Editing a minibinder against RPB7

The starting design was a helical minibinder of 69 residues, sitting with its second and third helices against strands and loops of DNA-directed RNA polymerase II subunit RPB7. All structures and binding outcomes here were computed, and none were measured.

Target sequence: MFYHISLEHEILLHPRYFGPQLLDTVKQKLYTEVEGTCTGKYGFVVAVTTIDNIGAGIIQPGQGFVVYPVKYKAIVFRPFKGEVLDAIVTQVNKVGMFAEIGPLSCFISHHSIPEDMQFCPNVNPACYKSKEEDVVIQADDEIRLKIVGTRVDATGIFAIGTLMDDYLGNRIFNVVLQGI

Starting binder: SEEELKEVVEQFKEKVKEESSNSEEAISFFDLLFEYKGEMSKDDMKEVAKEFVKIKMGDDFDEDLFDFN

Predicted complex (target, then binder):
Amino acid sequence: MFYHISLEHEILLHPRYFGPQLLDTVKQKLYTEVEGTCTGKYGFVVAVTTIDNIGAGIIQPGQGFVVYPVKYKAIVFRPFKGEVLDAIVTQVNKVGMFAEIGPLSCFISHHSIPEDMQFCPNVNPACYKSKEEDVVIQADDEIRLKIVGTRVDATGIFAIGTLMDDYLGNRIFNVVLQGI
Amino acid sequence: SEEELKEVVEQFKEKVKEESSNSEEAISFFDLLFEYKGEMSKDDMKEVAKEFVKIKMGDDFDEDLFDFN
């Protein structure tokens, strides 16, 4: 899920960047250093929305740099166990499927795909297909999945998902099954 | 068995450390995969792990290096 939260970051700045452009330099360094990063505590930083405060510079003795504490707000992404999310399928094979939700990589085992959906390797692209033949899941489809487990750390965001619940699976066909 | 699945995971971890300077991402996924392995067979886990490595390494992926017994 996406969250709008307050964060802090320290910007190290060489004195040659002091002057009328200091504020723009600090802003640009902040975006470059925090956007696209991931931590176990906050998840993936999608975008900085506001810079709330640039504190007084703290001189680092013997280093020749000044440290600026910056308070900012950002949109972050972090999945939670039990969350229902819409994802794009990237890979389909006999052992299951991979899907992505922005920075999240999710694996869904074939054990977590409803038994009435059979793997069809002999079509292009390969897919999972319902016996009713009105439900297909293949690469580039949007699916609704439920998070079973997560791992969020500096390397990225990973999840294990399931389609084994009502109204999960291919999003287009799921709307049809609701009787509309 | 669980012991066989753990061995598979450790083999993949060691191989990605050897073949990639940026192996930490794959290791993180392998730990998650093992934690939520469920009823996954040894062969299933190998296939899932190989597919993840293939996605991350792209053109640098060499399937023969990840073919464990």
């Amino acid at each position: 899920m996406f969250y709008h939260i307050s964060l802090e970051h320290e910007i190290l700045l060489h004195p040659r960047y002091f002057g009328p452009q200091l504020l723009d330099t600090v802003k640009q360094k902040l975006y470059t250093e925090v956007e696209g990063t991931c931590t176990g505590k906050y998840g993936f930083v999608v975008a900085v929305t506001t810079i709330d405060n640039i504190g007084a510079g703290i001189i680092q003795p013997g280093q020749g740099f000044v440290v600026y504490p910056v308070k900012y707000k950002a949109i972050v992404f972090r999945p939670f166990k039990g969350e229902v999310l819409d994802a794009i399928v990237t890979q389909v094979n006999k052992v299951g499927m991979f899907a992505e939700i922005g920075p999240l990589s999710c694996f869904i085992s074939h054990h977590s795909i409803p038994e009435d959906m059979q793997f069809c390797p002999n079509v292009n692209p390969a897919c999972y297909k319902s016996k009713e033949e009105d439900v297909v899941i293949q690469a580039d489809d949007e699916i609704r999945l439920k998070i079973v487990g997560t791992r969020v750390d500096a390397t990225g965001i990973f999840a294990i998902g399931t389609l084994m619940d009502d109204y999960l699976g291919n999003r287009i066909f799921n709307v049809v099954l609701q009787g509309i | 068995s669980e012991e066989e699945l753990k061995e598979v995971v450790e083999q993949f971890k060691e191989k990605v450390k050897e073949e990639s300077s940026n192996s930490e991402e794959a290791i993180s996924f392998f730990d998650l995969l093992f934690e939520y392995k469920g009823e996954m067979s040894k062969d299933d886990m190998k296939e899932v792990a190989k597919e993840f490595v293939k996605i991350k390494m792209g053109d640098d992926f060499d399937e023969d290096l990840f073919d464990f017994n």

From the binder's helix 2, F29, L32, L33 and Y36 covered a hydrophobic surface that included target F98, F107, F158 and I160. Binder S28 hydrogen-bonded to target R151 and D153, and binder D31 made a salt bridge with that arginine. Helix 3 lay mainly across target Q91, V95 and F98.

1. The first edit was E51→T, where the helix 3 glutamate had rested on target F98. This binder was predicted to outbind the start and became the baseline. T51 kept that contact, reached target Q91 and hydrogen-bonded to target N93, so a short hydroxyl-bearing side chain probably suited this partly polar spot. Elsewhere, binder Y36 gained a hydrogen bond to target K81, and binder S28 traded one to target R151 for one to T155.

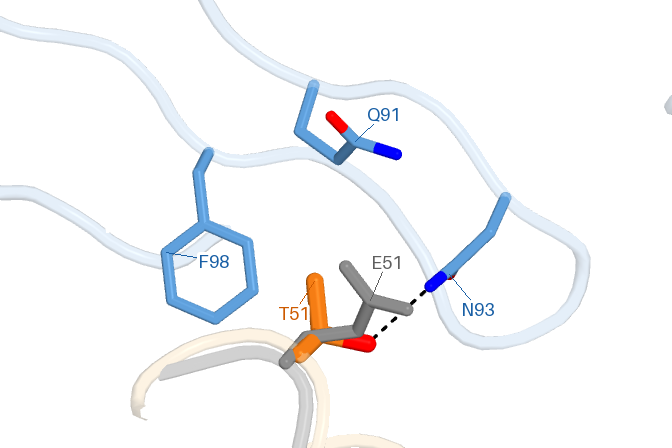
Binder E51→T beside target Q91, N93 and F98, with the old side chain gray, the new one orange and target residues blue. The close-ups each come from a single predicted structure, whose polar contacts are dashed; the text follows the consensus of the predictions, so the two can differ.

2. F29→L and E47→R came together. F29 had touched target F98, F107 and F158, and E47 target K94 and V95. After these edits, the binder was predicted to bind far more loosely. No reliable pose emerged. Leucine may have underfilled the aromatic patch, or arginine may have been repelled by K94.

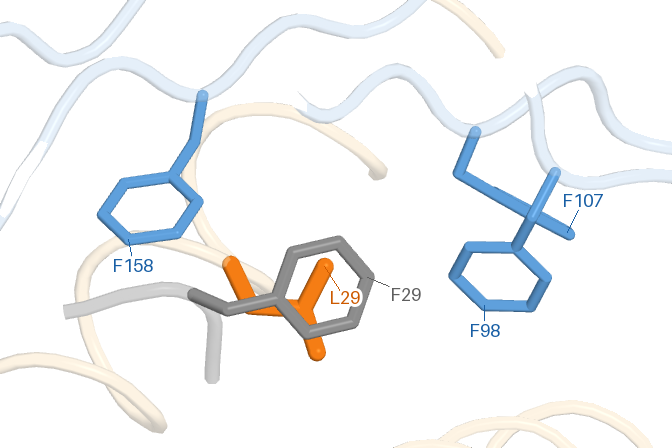
Binder F29→L with target F98, F107 and F158.

3. This mutant paired E25→F with F52→L. E25 had lain against target T155 and F158, and F52 against target F98 and F158. The predicted change in binding was a large decrease, with the binder's placement uncertain. Losing the ring at 52 was a plausible cause, though added bulk at 25 could also have mattered.

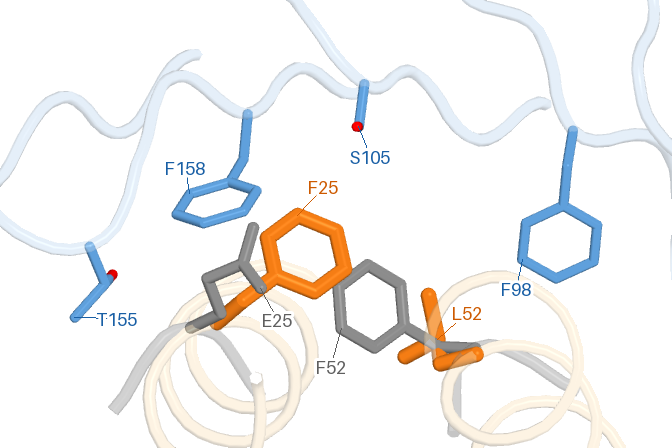
Binder E25→F and F52→L with target F98, S105, T155 and F158.

4. L33→Q replaced a leucine resting on target F107, and K56→R a lysine that only grazed target S105. The binder with both was predicted to fall far short of the baseline and had no dependable pose. A polar amide against F107 seemed a likelier problem than the conservative swap at 56, but neither was tried alone.

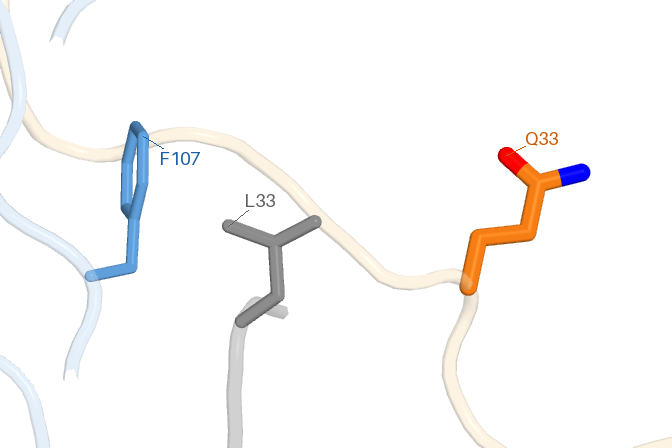
Binder L33→Q with target F107.

5. Next came S28→A and I55→F. S28 had hydrogen-bonded to target D153 and T155, shared a backbone hydrogen bond with R151 and touched F158; I55 had met target Q91 and F98. After the edits, much weaker binding was expected. A28 still touched R151 and F158 but made no hydrogen bonds, while F55 contacted target T90 instead of its old partners. Either loss could have outweighed the new bonds from binder K56 to target E100 and S105.

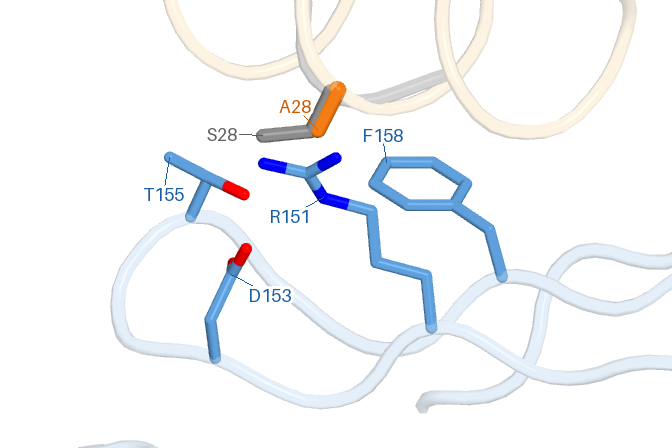
Binder S28→A with target R151, D153, T155 and F158.

6. E39→D shortened a binder loop residue with no lasting target contact. Predicted binding was essentially unchanged, and the baseline stayed. The aspartate kept the charge and likewise found no regular partner, which probably explained the indifference.

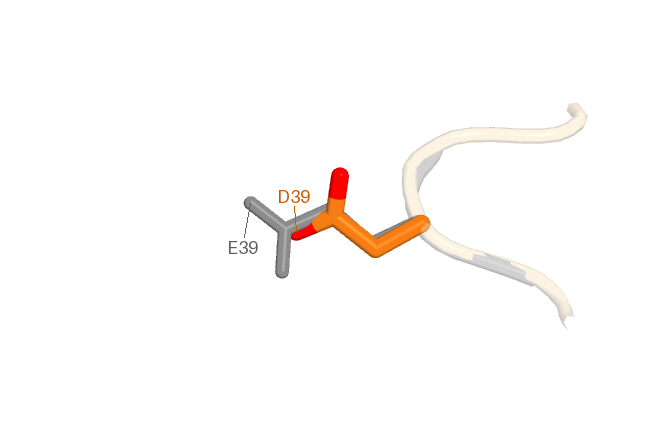
Binder E39→D, with no target residue near enough to draw.

7. S28→Y and L32→Y changed the serine bonded to target R151, D153 and T155, and the leucine nestled among target T150, R151, F158, A159 and I160. The binder with these tyrosines was predicted to underperform the baseline badly. It could not be placed with confidence, perhaps because large rings crowded a closely fitting stretch of helix 2.

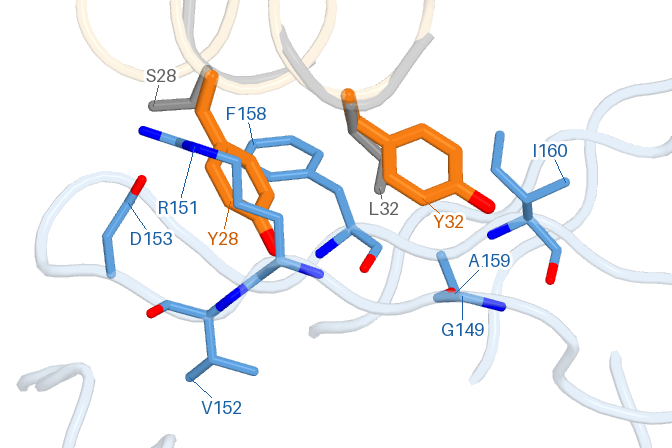
Binder S28→Y and L32→Y with target G149, R151, V152, D153, F158, A159 and I160.

8. E47→P was combined with F52→L, at residues that had touched target K94 and V95, and target F98 and F158, respectively. Afterwards, the binder was predicted to hold far more loosely, with no settled pose. Proline may have disrupted helix 3. Sharing F52→L with mutant 3 also cast suspicion on that edit, without isolating it.

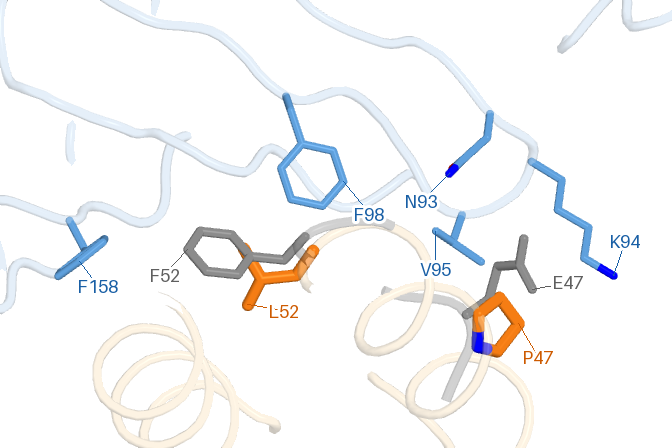
Binder E47→P and F52→L with target N93, K94, V95, F98 and F158.

9. Y36→N came with A49→M. Y36 had hydrogen-bonded to target K81 and covered V148, G149 and I160, whereas A49 had no persistent contact. The computed change in binding was negligible, and neither edit was kept. N36 retained only I160, M49 stayed off the target, and binder S28 switched a hydrogen bond from target T155 back to R151. The tyrosine appeared dispensable, unless methionine compensated indirectly.

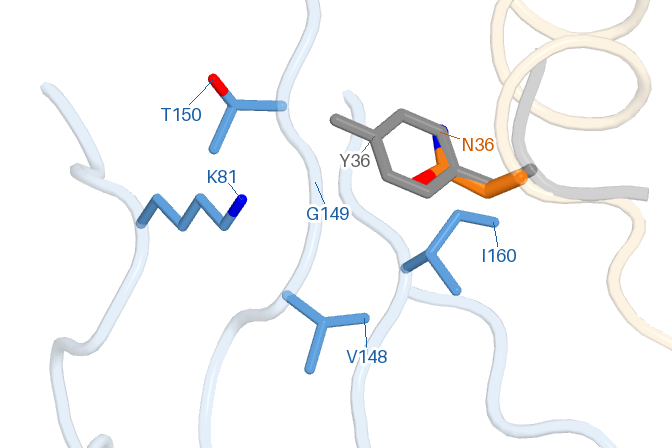
Binder Y36→N with target K81, V148, G149, T150 and I160.

10. D44→G removed a side chain that had leaned on target V95. This binder was predicted to trail the baseline by a wide margin. G44 only brushed V95, and binder Y36 lost its hydrogen bond to target K81, although binder K56 gained one to target S105. Glycine probably cost both packing and stability in helix 3.

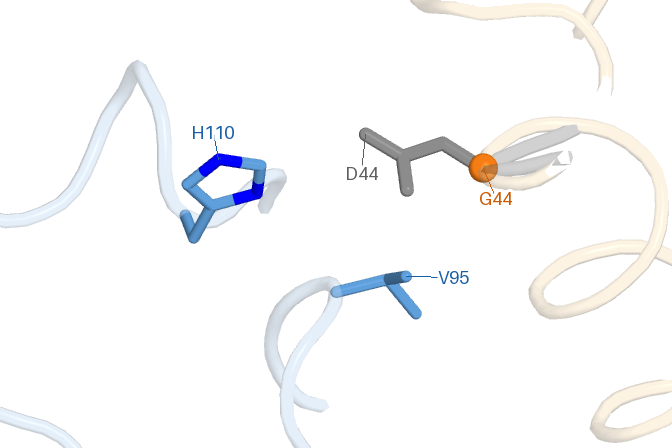
Binder D44→G with target V95 and H110.

11. V48→E changed the valine lying against target V95 and F107. After this edit, predicted binding was far weaker, and no trustworthy pose remained. The likely reason was the cost of burying a charge between nonpolar side chains.

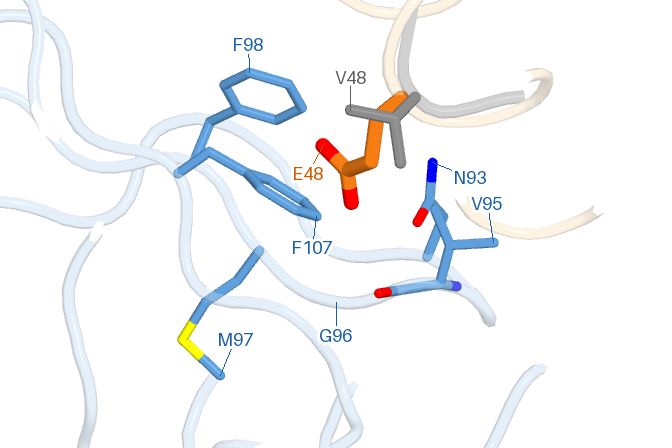
Binder V48→E with target N93, V95, G96, M97, F98 and F107.

12. E25→R and L32→E altered the glutamate beside target T155 and F158 and the leucine seated around target F158, A159 and I160. The prediction was a steep drop in binding, without a clear pose. A carboxylate in the leucine's largely hydrophobic seat was the likelier cause, though the arginine could have contributed.

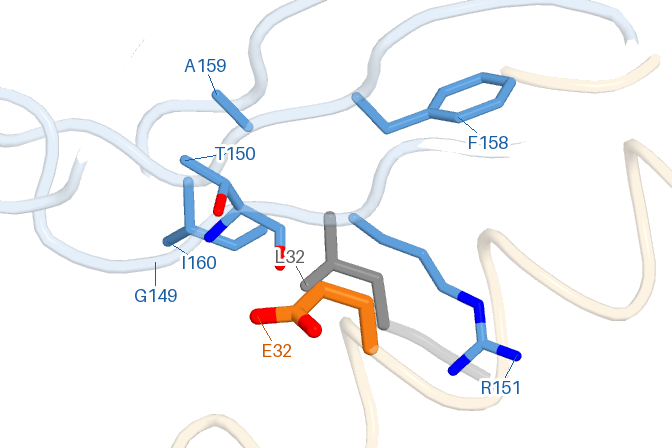
Binder L32→E with target G149, T150, R151, F158, A159 and I160.

13. S1→G was paired with E25→P. S1 had no regular target partner, while E25 had touched target T155 and F158. The binder with both was predicted to outbind the baseline and replaced it, carrying T51 along. G1 remained free, and P25 touched only T155, so the contacts did not explain the gain. Proline may have steadied the start of helix 2, but the edits were not separated.

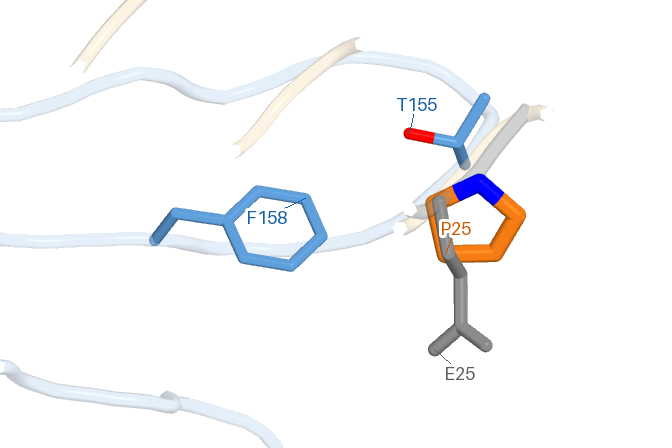
Binder E25→P with target T155 and F158.

14. V48→A changed the residue touching target V95 and F107, and D59→P a loop residue with no stable contact. After these edits, the binder was expected to bind more loosely. A48 kept F107 but lost V95, and binder F29 lost target F98. Alanine probably left a gap, which new contacts from binder E39, M40 and K56 to target H111, F107 and E100 did not offset. The proline's role was unresolved.

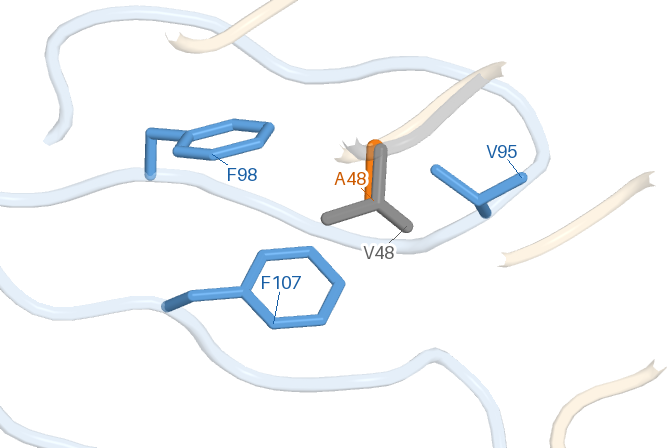
Binder V48→A with target V95, F98 and F107.

15. E24→D accompanied L32→N. E24 had rested on target T155, and L32 on target T150, R151, F158, A159 and I160. Computed binding decreased sharply, leaving no credible pose. As in mutants 7 and 12, losing the leucine's nonpolar fit was a plausible cause, although each had a second edit.

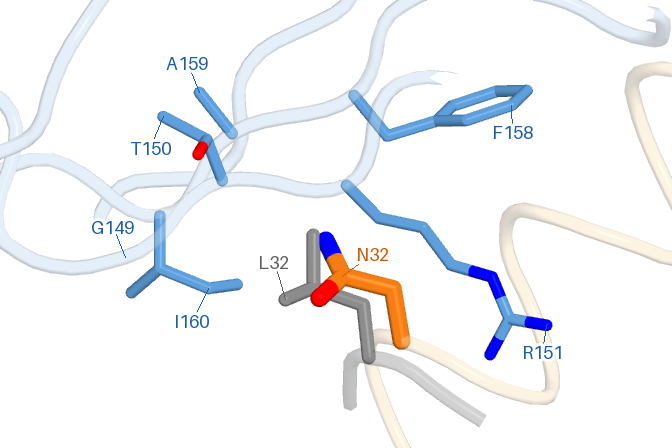
Binder L32→N with target G149, T150, R151, F158, A159 and I160.

16. F29→Y and V48→S introduced hydroxyls where F29 had met target F98, F107 and F158, and V48 target V95 and F107. This binder was predicted to underperform the baseline. Both new residues touched only F107, and binder E47 and F52 lost target K94 and F98, respectively. Binder E39 and M40 picked up target H111 and F107, suggesting that the added polarity had shifted the binder on the hydrophobic patch.

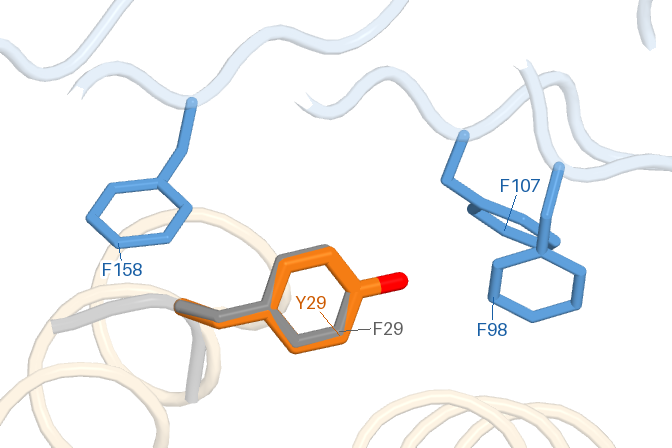
Binder F29→Y with target F98, F107 and F158.

17. E39→D was tried on the newer baseline, where E39 still lacked a consistent contact. The prediction showed no appreciable change in binding, and the edit was not kept. D39 stayed unengaged, and binder E47 lost its contact with target K94, apparently at little cost.

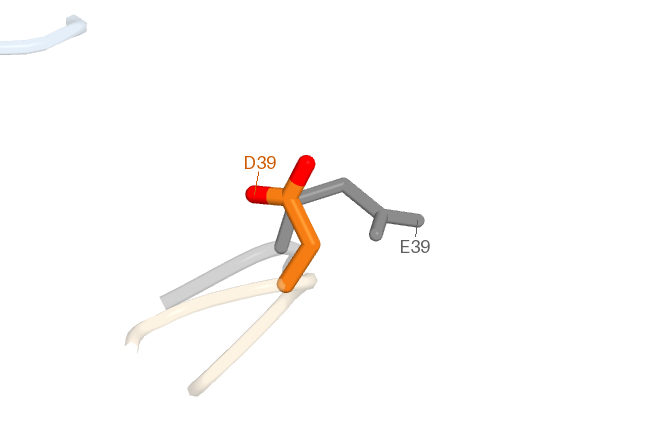
Binder E39→D, with no target residue within drawing range.

The best design was mutant 13, carrying S1→G, E25→P and E51→T. It was predicted to bind better than the start, with a confidently modelled interface.

Final binder: GEEELKEVVEQFKEKVKEESSNSEPAISFFDLLFEYKGEMSKDDMKEVAKTFVKIKMGDDFDEDLFDFN

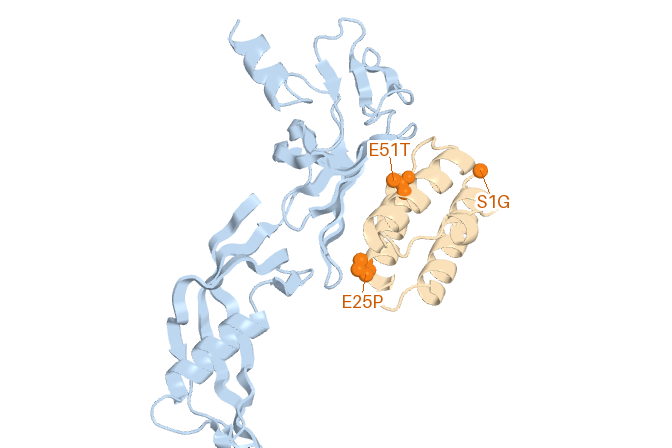
The final complex, with the target pale blue, the binder pale orange and side chains that differ from the start as orange spheres.

The predictions favored a binder with a snug nonpolar center: phenylalanines at 29 and 52, leucines at 32 and 33, and valine at 48, covering target V95, F98, F107, F158 and I160. Of these, only 48 was edited alone, so the others rested on paired edits. Around that center they favored threonine at 51 near target N93 and, less certainly, serine at 28 for target D153 and T155, isoleucine at 55 and proline at 25. Binder D31 kept its salt bridge to target R151 but was never varied, while binder positions 36 and 39 looked more forgiving. The predictions argued against charged, polar or undersized side chains in the center, tyrosines at 28 and 32 together, and glycine or probably proline within helix 3.